# Antibody variants against the gamma subunit of alkene monooxygenase

The target was the gamma subunit of the oxygenase component of a bacterial alkene monooxygenase system.

Target sequence: MSLFPIVGRFVGDFVPHLVAVDTSDTIDQIAEKVAVHTVGRRLPPDPTATGYEVLLDGETLDGGATLEAIMTKREMLPLQWFDVRFKK

Starting antibody Fv: VH: QVQLVQSGAEVKKPGASVKVSCKGSGYTFTSALIHWVRQAPGQRLEWIGEIDPKYEVPYYNQKFKGRVTLTVDISASTAYMELSSLRSEDTAVYYCARIPKTLYPEYGMDVWGQGTLVTVSS VL: DVVMTQSPLSLPVTPGEPASISCRSSQSLLDDDVGILLNWYLQKPGQSPQLLIYGGSNRFSGVPDRFSGSGSGTDFTLKISRVEAEDVGVYYCMQAVRLPFTFGQGTKVEIK

Structure prediction before any mutation:
Amino acid sequence: MSLFPIVGRFVGDFVPHLVAVDTSDTIDQIAEKVAVHTVGRRLPPDPTATGYEVLLDGETLDGGATLEAIMTKREMLPLQWFDVRFKK
Amino acid sequence: QVQLVQSGAEVKKPGASVKVSCKGSGYTFTSALIHWVRQAPGQRLEWIGEIDPKYEVPYYNQKFKGRVTLTVDISASTAYMELSSLRSEDTAVYYCARIPKTLYPEYGMDVWGQGTLVTVSS
Amino acid sequence: DVVMTQSPLSLPVTPGEPASISCRSSQSLLDDDVGILLNWYLQKPGQSPQLLIYGGSNRFSGVPDRFSGSGSGTDFTLKISRVEAEDVGVYYCMQAVRLPFTFGQGTKVEIK
């Protein structure tokens, strides 16, 4: 496990964020690390949401997968963009 | 050059709906959020809502939730605002504007459409 | 909603003289990640609004250096060091710290 910098943007926010994550983080944990920068701040919480979805290159990632598991399946450089949205 | 071009003026009766279009050109349409703002005669600017064209995810000012629908047609680089159950107080100029989604943006509505006058009269 | 209050609402000026417009917010516009999320817009007669200042103090591309923004927290100022005829119109502050975005009442600047 090691620190890995990403760019995270919550869908609907105009601000992308530099977020330090751990390669052992699950995709759901990464979503939370991105969401804290936006939800309850620039964007309101969504009481109908059941969680978050994380998208990489338009593909919804498995929330239970670890970042390192995703990285073994595809080339990923530091500052990879992740989009996060409310799961409905 | 980056521009947003809106559909023409509309005259409507109370209870009707209006749909305003906003076509973007000169940039990648999904690289910016589209915001909608209106200005009633002699009044301040009022934010209606926004949509992220990439994911087609809208957010609305609660004042308009239930009457406003924001949509996009990505292939046409066009955003739409539909306002239903029109009232006389909805008479206003309606603007679209963009906010770019970049890591070091000039955070603001940097390009505005020319405005669309919607008149609601009996 | 964040309430934005401008003063004055009407500002007649003599060409070549300075002008100053105040904007106050009901909540802090400082975002921990981004800094100040306060914009200034000018709406010239018959035109759409145009961005002048973002982040409280940064001039948007092409905006003359006679325009400057300052302030912090809840108190903000737009200054025009030497007003020109092309500067007439209505000036609005806007907060972008949380949805819904909200505007001040506007300040009408006109040449007397």

All structures and changes in binding described here were predicted by computation, not measured.

## Round 1: H:Leu33Val

H:Leu33Val, in CDR-H1, scored below the starting design. (H: and L: mark the antibody's heavy and light chains, target residues have no prefix, and each chain is numbered sequentially.) The leucine had rested against Gly12 and Phe14, whereas valine only grazed Arg9 and Asp13. The shorter side chain probably could not reach far enough to cover this target loop.

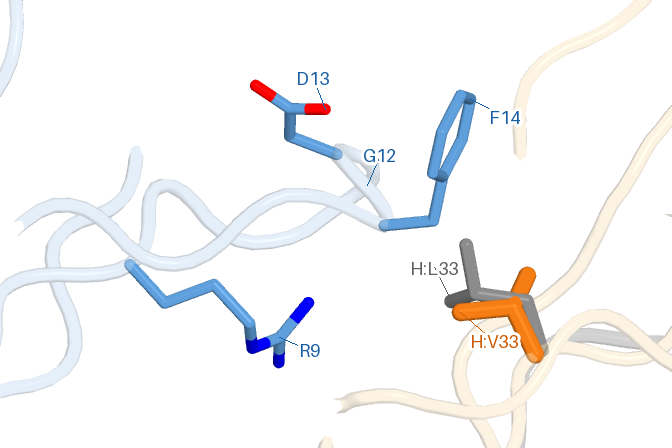
H:Leu33Val, with the old side chain in gray, the new one in orange, and target residues Arg9, Gly12, Asp13 and Phe14 in blue. Here and below, any dashes link polar atoms that lie close in one sampled model; only those that persist from model to model count as bonds in the text.

## Round 2: L:Leu37Arg

With L:Leu37Arg in CDR-L1, the modelled interface deteriorated sharply. Leucine had packed against Phe14 and Arg42. Arginine gave up that packing and brought its positive charge close to Arg42, while L:Ala96 also lost contact with Phe14. Charge repulsion and the loss of hydrophobic cover likely both contributed.

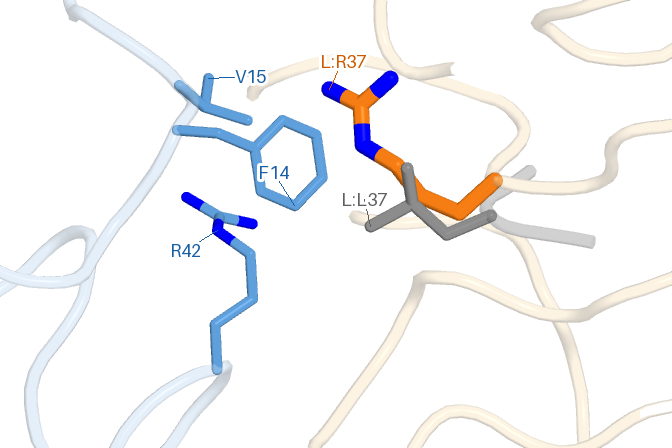
L:Leu37Arg beside Phe14, Val15 and Arg42.

## Round 3: L:Arg98Trp

The CDR-L3 substitution L:Arg98Trp underperformed the starting design in silico. Arginine had only skimmed Gly40, Arg41 and Arg42, and tryptophan settled against Arg41. Elsewhere, L:Asp33 gained a hydrogen bond to His17 and L:Leu99 packed against Arg42. These gains do not explain the result, a reminder that added contacts need not make a better design.

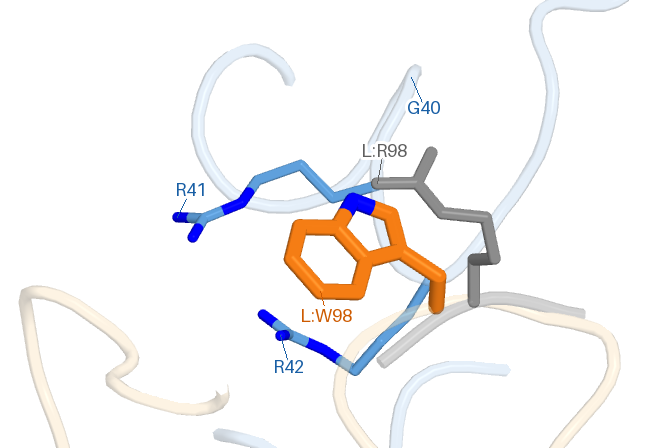
L:Arg98Trp with Gly40, Arg41 and Arg42.

## Round 4: H:Tyr59Leu

H:Tyr59Leu, in CDR-H2, scored far below the starting design. Tyrosine had hydrogen-bonded to the Val11 backbone and lain against Gly12 and Leu43. The variant could not be placed reliably on the target, so its contacts were unknown. Leucine lacks both the flat ring and the hydroxyl, and either loss may have mattered.

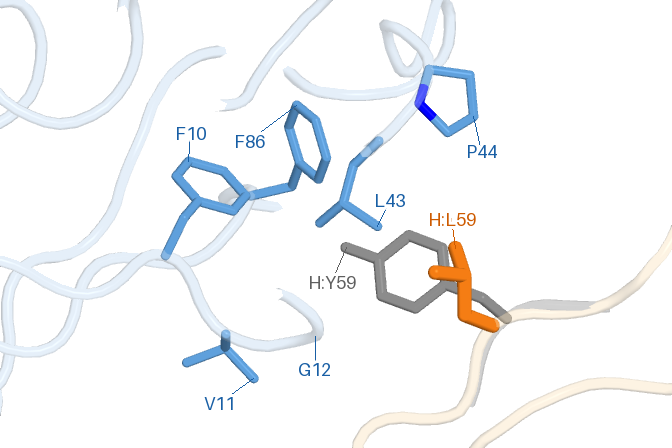
H:Tyr59Leu laid onto the earlier design's pose, near Val11, Gly12, Leu43 and Pro44.

## Round 5: L:Val97Thr

L:Val97Thr, in CDR-L3, scored about level with the starting design and was not kept. Valine and threonine are similar in shape, and each made only glancing contact with Arg41 and Arg42. The added hydroxyl apparently had little to gain or lose at this peripheral position.

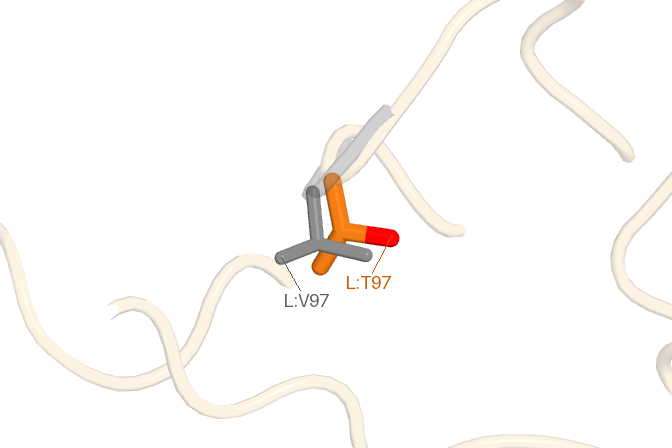
L:Val97Thr, with no target residue close enough to be drawn.

## Round 6: H:Tyr59Ser

The modelled interface deteriorated with H:Tyr59Ser. Serine kept neither the hydrogen bond to Val11 nor the packing against Gly12, and it scarcely reached Leu43. H:Tyr107 also came away from Val15. A hydroxyl alone thus seemed insufficient, probably because tyrosine's ring both supplies packing surface and carries that group out to the target.

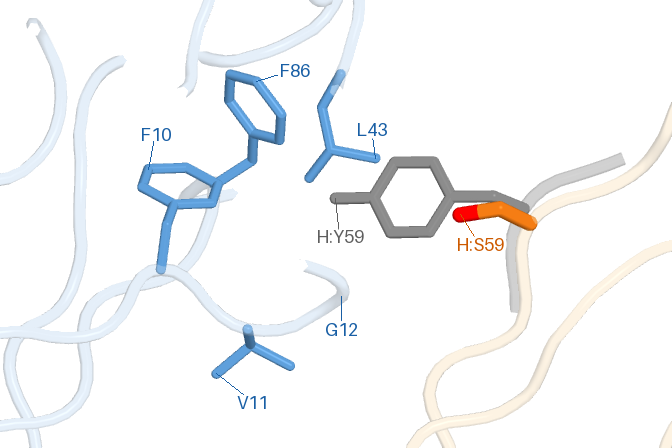
H:Tyr59Ser among Phe10, Val11, Gly12, Leu43 and Phe86.

## Round 7: H:Tyr55Gly

H:Tyr55Gly, also in CDR-H2, scored below the starting design. Tyrosine had packed against Val11, Leu55 and Asp83 and hydrogen-bonded to Asp83, while glycine merely brushed Asp57 and Gly58.

Nearby charge pairs changed too. H:Lys54 lost its salt bridge to Asp83, and H:Asp52 left Arg9 and Val11 to sit near the like-charged Asp83. Arg9 instead paired with H:Glu50 and touched H:Leu33. This suggests that the ring helped hold the loop in register with the target.

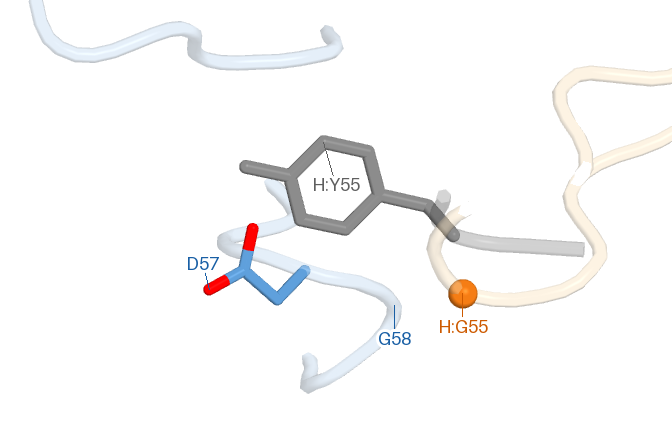
H:Tyr55Gly near Asp57 and Gly58, with the old binder laid onto the new pose.

## Round 8: H:Pro100Lys

H:Pro100Lys, in CDR-H3, outperformed the starting design in silico, giving a new best design so far. Both proline and lysine made only marginal contact with Phe14, although H:Tyr59 gained packing against Pro44. Direct contacts at position 100 do not account for the gain. Removing proline's backbone restriction may have let the loop settle more favorably.

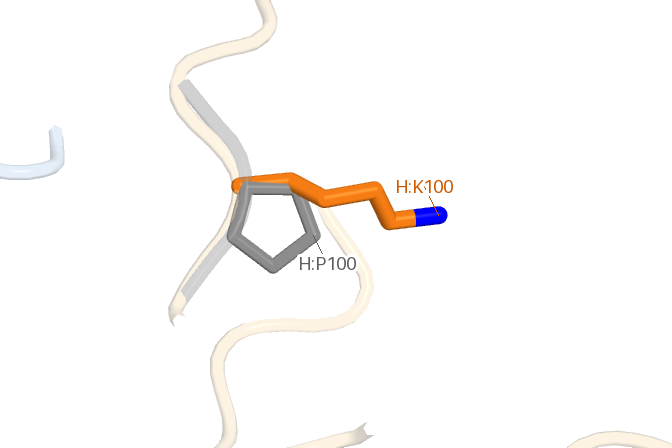
H:Pro100Lys, with no target residue near enough to appear.

## Round 9: L:Ala96Ile

The modelled interface improved with L:Ala96Ile in CDR-L3, and the substitution was carried forward alongside H:Pro100Lys. Alanine and isoleucine both packed against Phe14, but the larger aliphatic side chain plausibly filled the space beside the ring more completely. The gain came even though H:Glu50 lost contact with Gly12.

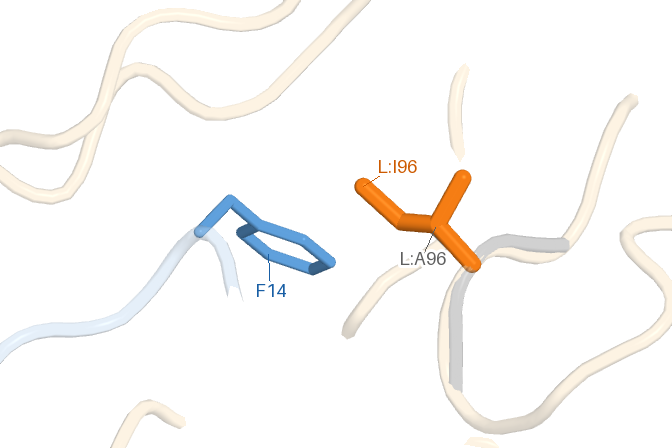
L:Ala96Ile next to Phe14.

## Round 10: L:Ile96Tyr

At the same position, L:Ile96Tyr scored below the best design so far. Tyrosine still contacted Phe14, but L:Leu37 no longer did, and H:Leu33 lost its packing against Asp13. Together, the variants suggest a space of limited size, which alanine underfilled and tyrosine crowded. Isoleucine stayed.

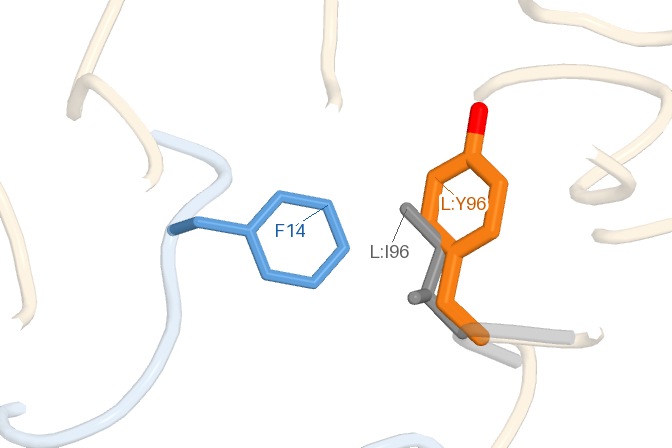
L:Ile96Tyr shown with Phe14.

## Round 11: H:Lys101Phe

H:Lys101Phe, in CDR-H3, left predicted binding essentially unchanged and was not adopted. Lysine had lain against Arg9, putting two positive charges close together. Phenylalanine kept that packing, removed the charge and also reached Phe14. These changes looked favorable, and the contacts do not show why they brought no benefit.

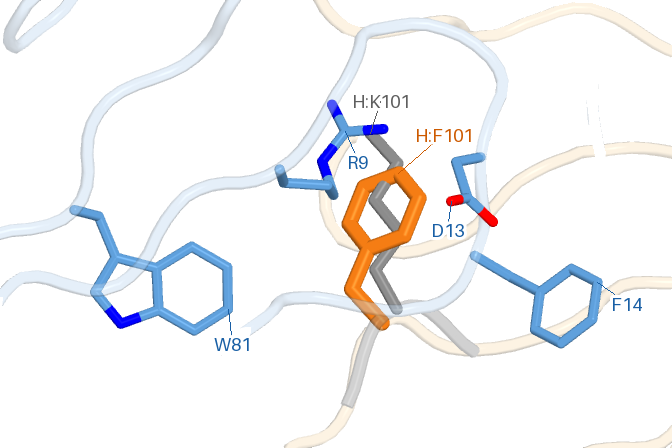
H:Lys101Phe with Arg9, Asp13, Phe14 and Trp81.

## Round 12: H:Tyr59Val

H:Tyr59Val underperformed by a wide margin in silico. In the best design so far, this tyrosine packed against Leu43 and Pro44. Valine made no consistent contact with the target, and H:Leu103 lost its hold on Leu18. A short, branched side chain was probably unable to span the gap that the ring had bridged.

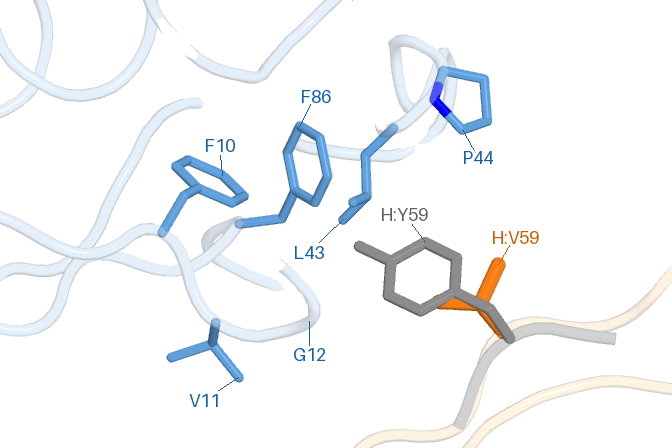
H:Tyr59Val with target residues including Val11, Gly12, Leu43 and Pro44.

## Round 13: H:Lys101Glu

The charge reversal H:Lys101Glu scored on a par with the best design so far, so lysine remained. Glutamate still packed against Arg9 and replaced the like-charge pairing with a salt bridge, while L:Arg98 gained a hydrogen bond to the Arg41 backbone. The cost of stripping water from charged groups can cancel their attraction, which may have happened here.

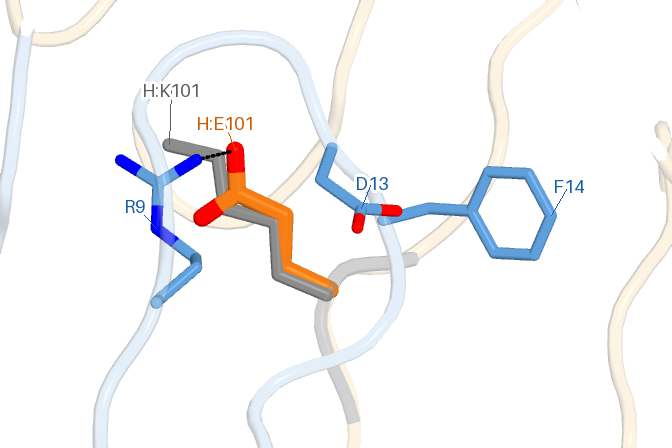
H:Lys101Glu beside Arg9, Asp13 and Phe14.

## Round 14: H:Tyr107Ile

With H:Tyr107Ile in CDR-H3, the modelled interface deteriorated. Tyrosine had covered Phe14 and Val15, but isoleucine reached only Phe14. Changes elsewhere were mixed: H:Leu33 and H:Asp52 lost contacts with Gly12, for example, while H:Tyr59 regained its hydrogen bond to Val11. The broad ring probably suited this hydrophobic stretch better than a branched chain.

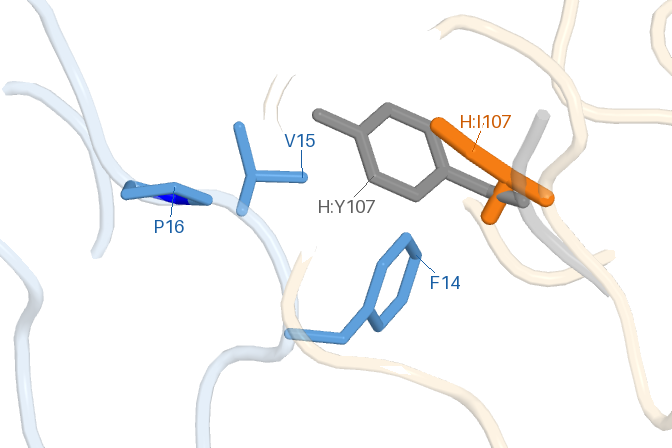
H:Tyr107Ile alongside Phe14, Val15 and Pro16.

## Round 15: H:Thr102Tyr

H:Thr102Tyr, in CDR-H3, scored below the best design so far. Despite its size, tyrosine only brushed Phe14 and Pro16, as threonine had. H:Tyr59 and L:Asp33 gained hydrogen bonds, but H:Asp52 lost its bond to the Gly12 backbone and H:Leu33 left Asp13. The contacts give no clear cause, though the extra bulk may have disturbed the loop.

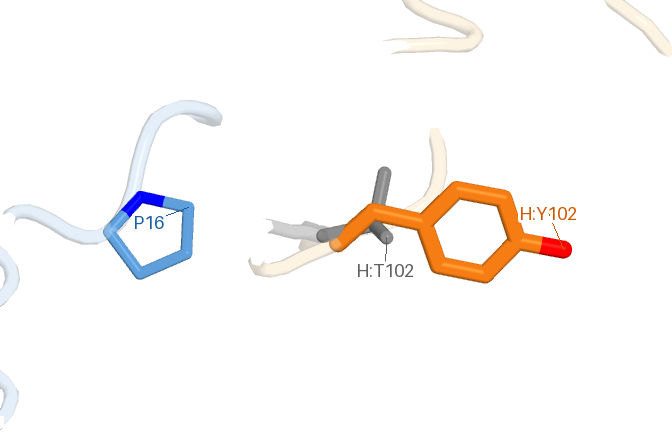
H:Thr102Tyr near Pro16.

## Round 16: H:Tyr59Lys

H:Tyr59Lys fell far below the best design so far in silico. Tyrosine's packing against Leu43 and Pro44 shrank to a faint contact with Leu43. H:Leu33 also came off Gly12 and Asp13, and H:Asp52 off Val11, although L:Asp32 gained a salt bridge to Arg41. Since neutral replacements had also underperformed, losing the tyrosine is a simpler explanation than adding a charge.

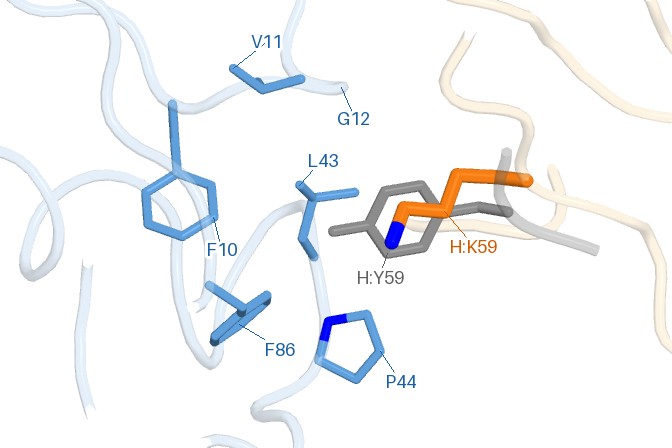
H:Tyr59Lys and nearby target residues, including Val11, Gly12, Leu43 and Pro44.

## Round 17: H:Lys101Ile

H:Lys101Ile scored above the best design so far and was kept. Isoleucine packed against Arg9 without lysine's like charge and also reached Phe14. H:Glu50 returned to Gly12, L:Asp33 hydrogen-bonded to His17, and H:Tyr59 exchanged its Pro44 contact for the Val11 hydrogen bond. Phenylalanine had touched the same residues to no advantage, and glutamate had also relieved the repulsion, so isoleucine's particular shape probably mattered.

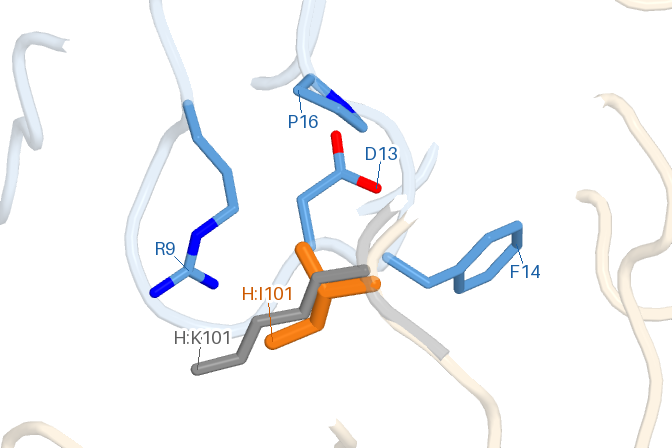
H:Lys101Ile with Arg9, Asp13, Phe14 and Pro16.

## The final design and what the predictions favor

The best design overall combined H:Pro100Lys, L:Ala96Ile and H:Lys101Ile. It scored far above the starting design, and its interface was predicted with confidence.

Final sequence: VH: QVQLVQSGAEVKKPGASVKVSCKGSGYTFTSALIHWVRQAPGQRLEWIGEIDPKYEVPYYNQKFKGRVTLTVDISASTAYMELSSLRSEDTAVYYCARIKITLYPEYGMDVWGQGTLVTVSS VL: DVVMTQSPLSLPVTPGEPASISCRSSQSLLDDDVGILLNWYLQKPGQSPQLLIYGGSNRFSGVPDRFSGSGSGTDFTLKISRVEAEDVGVYYCMQIVRLPFTFGQGTKVEIK

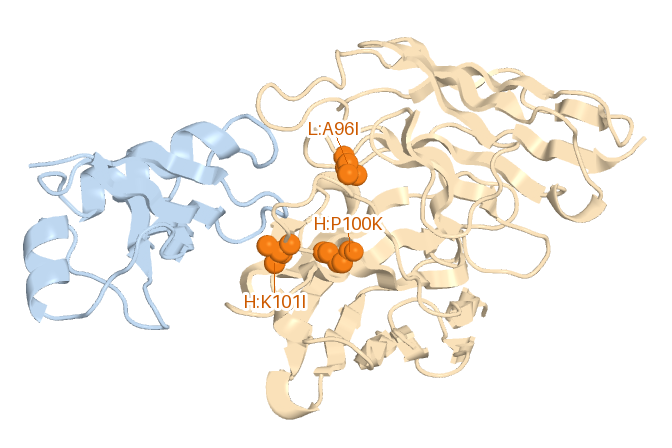
The final complex, with the target in pale blue, the binder in pale orange, and side chains that differ from the start as orange spheres.

The predictions favor a closely fitted hydrophobic enclosure for Phe14, formed here by H:Leu33, H:Ile99, H:Ile101, H:Tyr107, L:Leu37, L:Ile96 and L:Phe101. Isoleucine was the best residue tried at both L:96 and H:101. Just outside this enclosure, lysine was preferred to proline at H:100, possibly for backbone reasons.

They also favor tyrosines at H:55 and H:59, where a ring can pack while the residue hydrogen-bonds to Asp83 or the Val11 backbone, respectively. Every replacement tried at H:59 underperformed, most of them severely.

Around this core, the final model matched the target's charges: H:Asp52 with Arg9, H:Lys54 with Asp83, L:Asp31 with Arg41 and Arg42, and L:Asp33 with Arg41. Those antibody positions were never varied, so their individual contributions remain untested.

The predictions argue against shortening H:Leu33, replacing the tyrosines at H:55, H:59 or H:107, putting a positive charge beside Arg42 at L:37, and adding large aromatics at L:96, L:98 or H:102.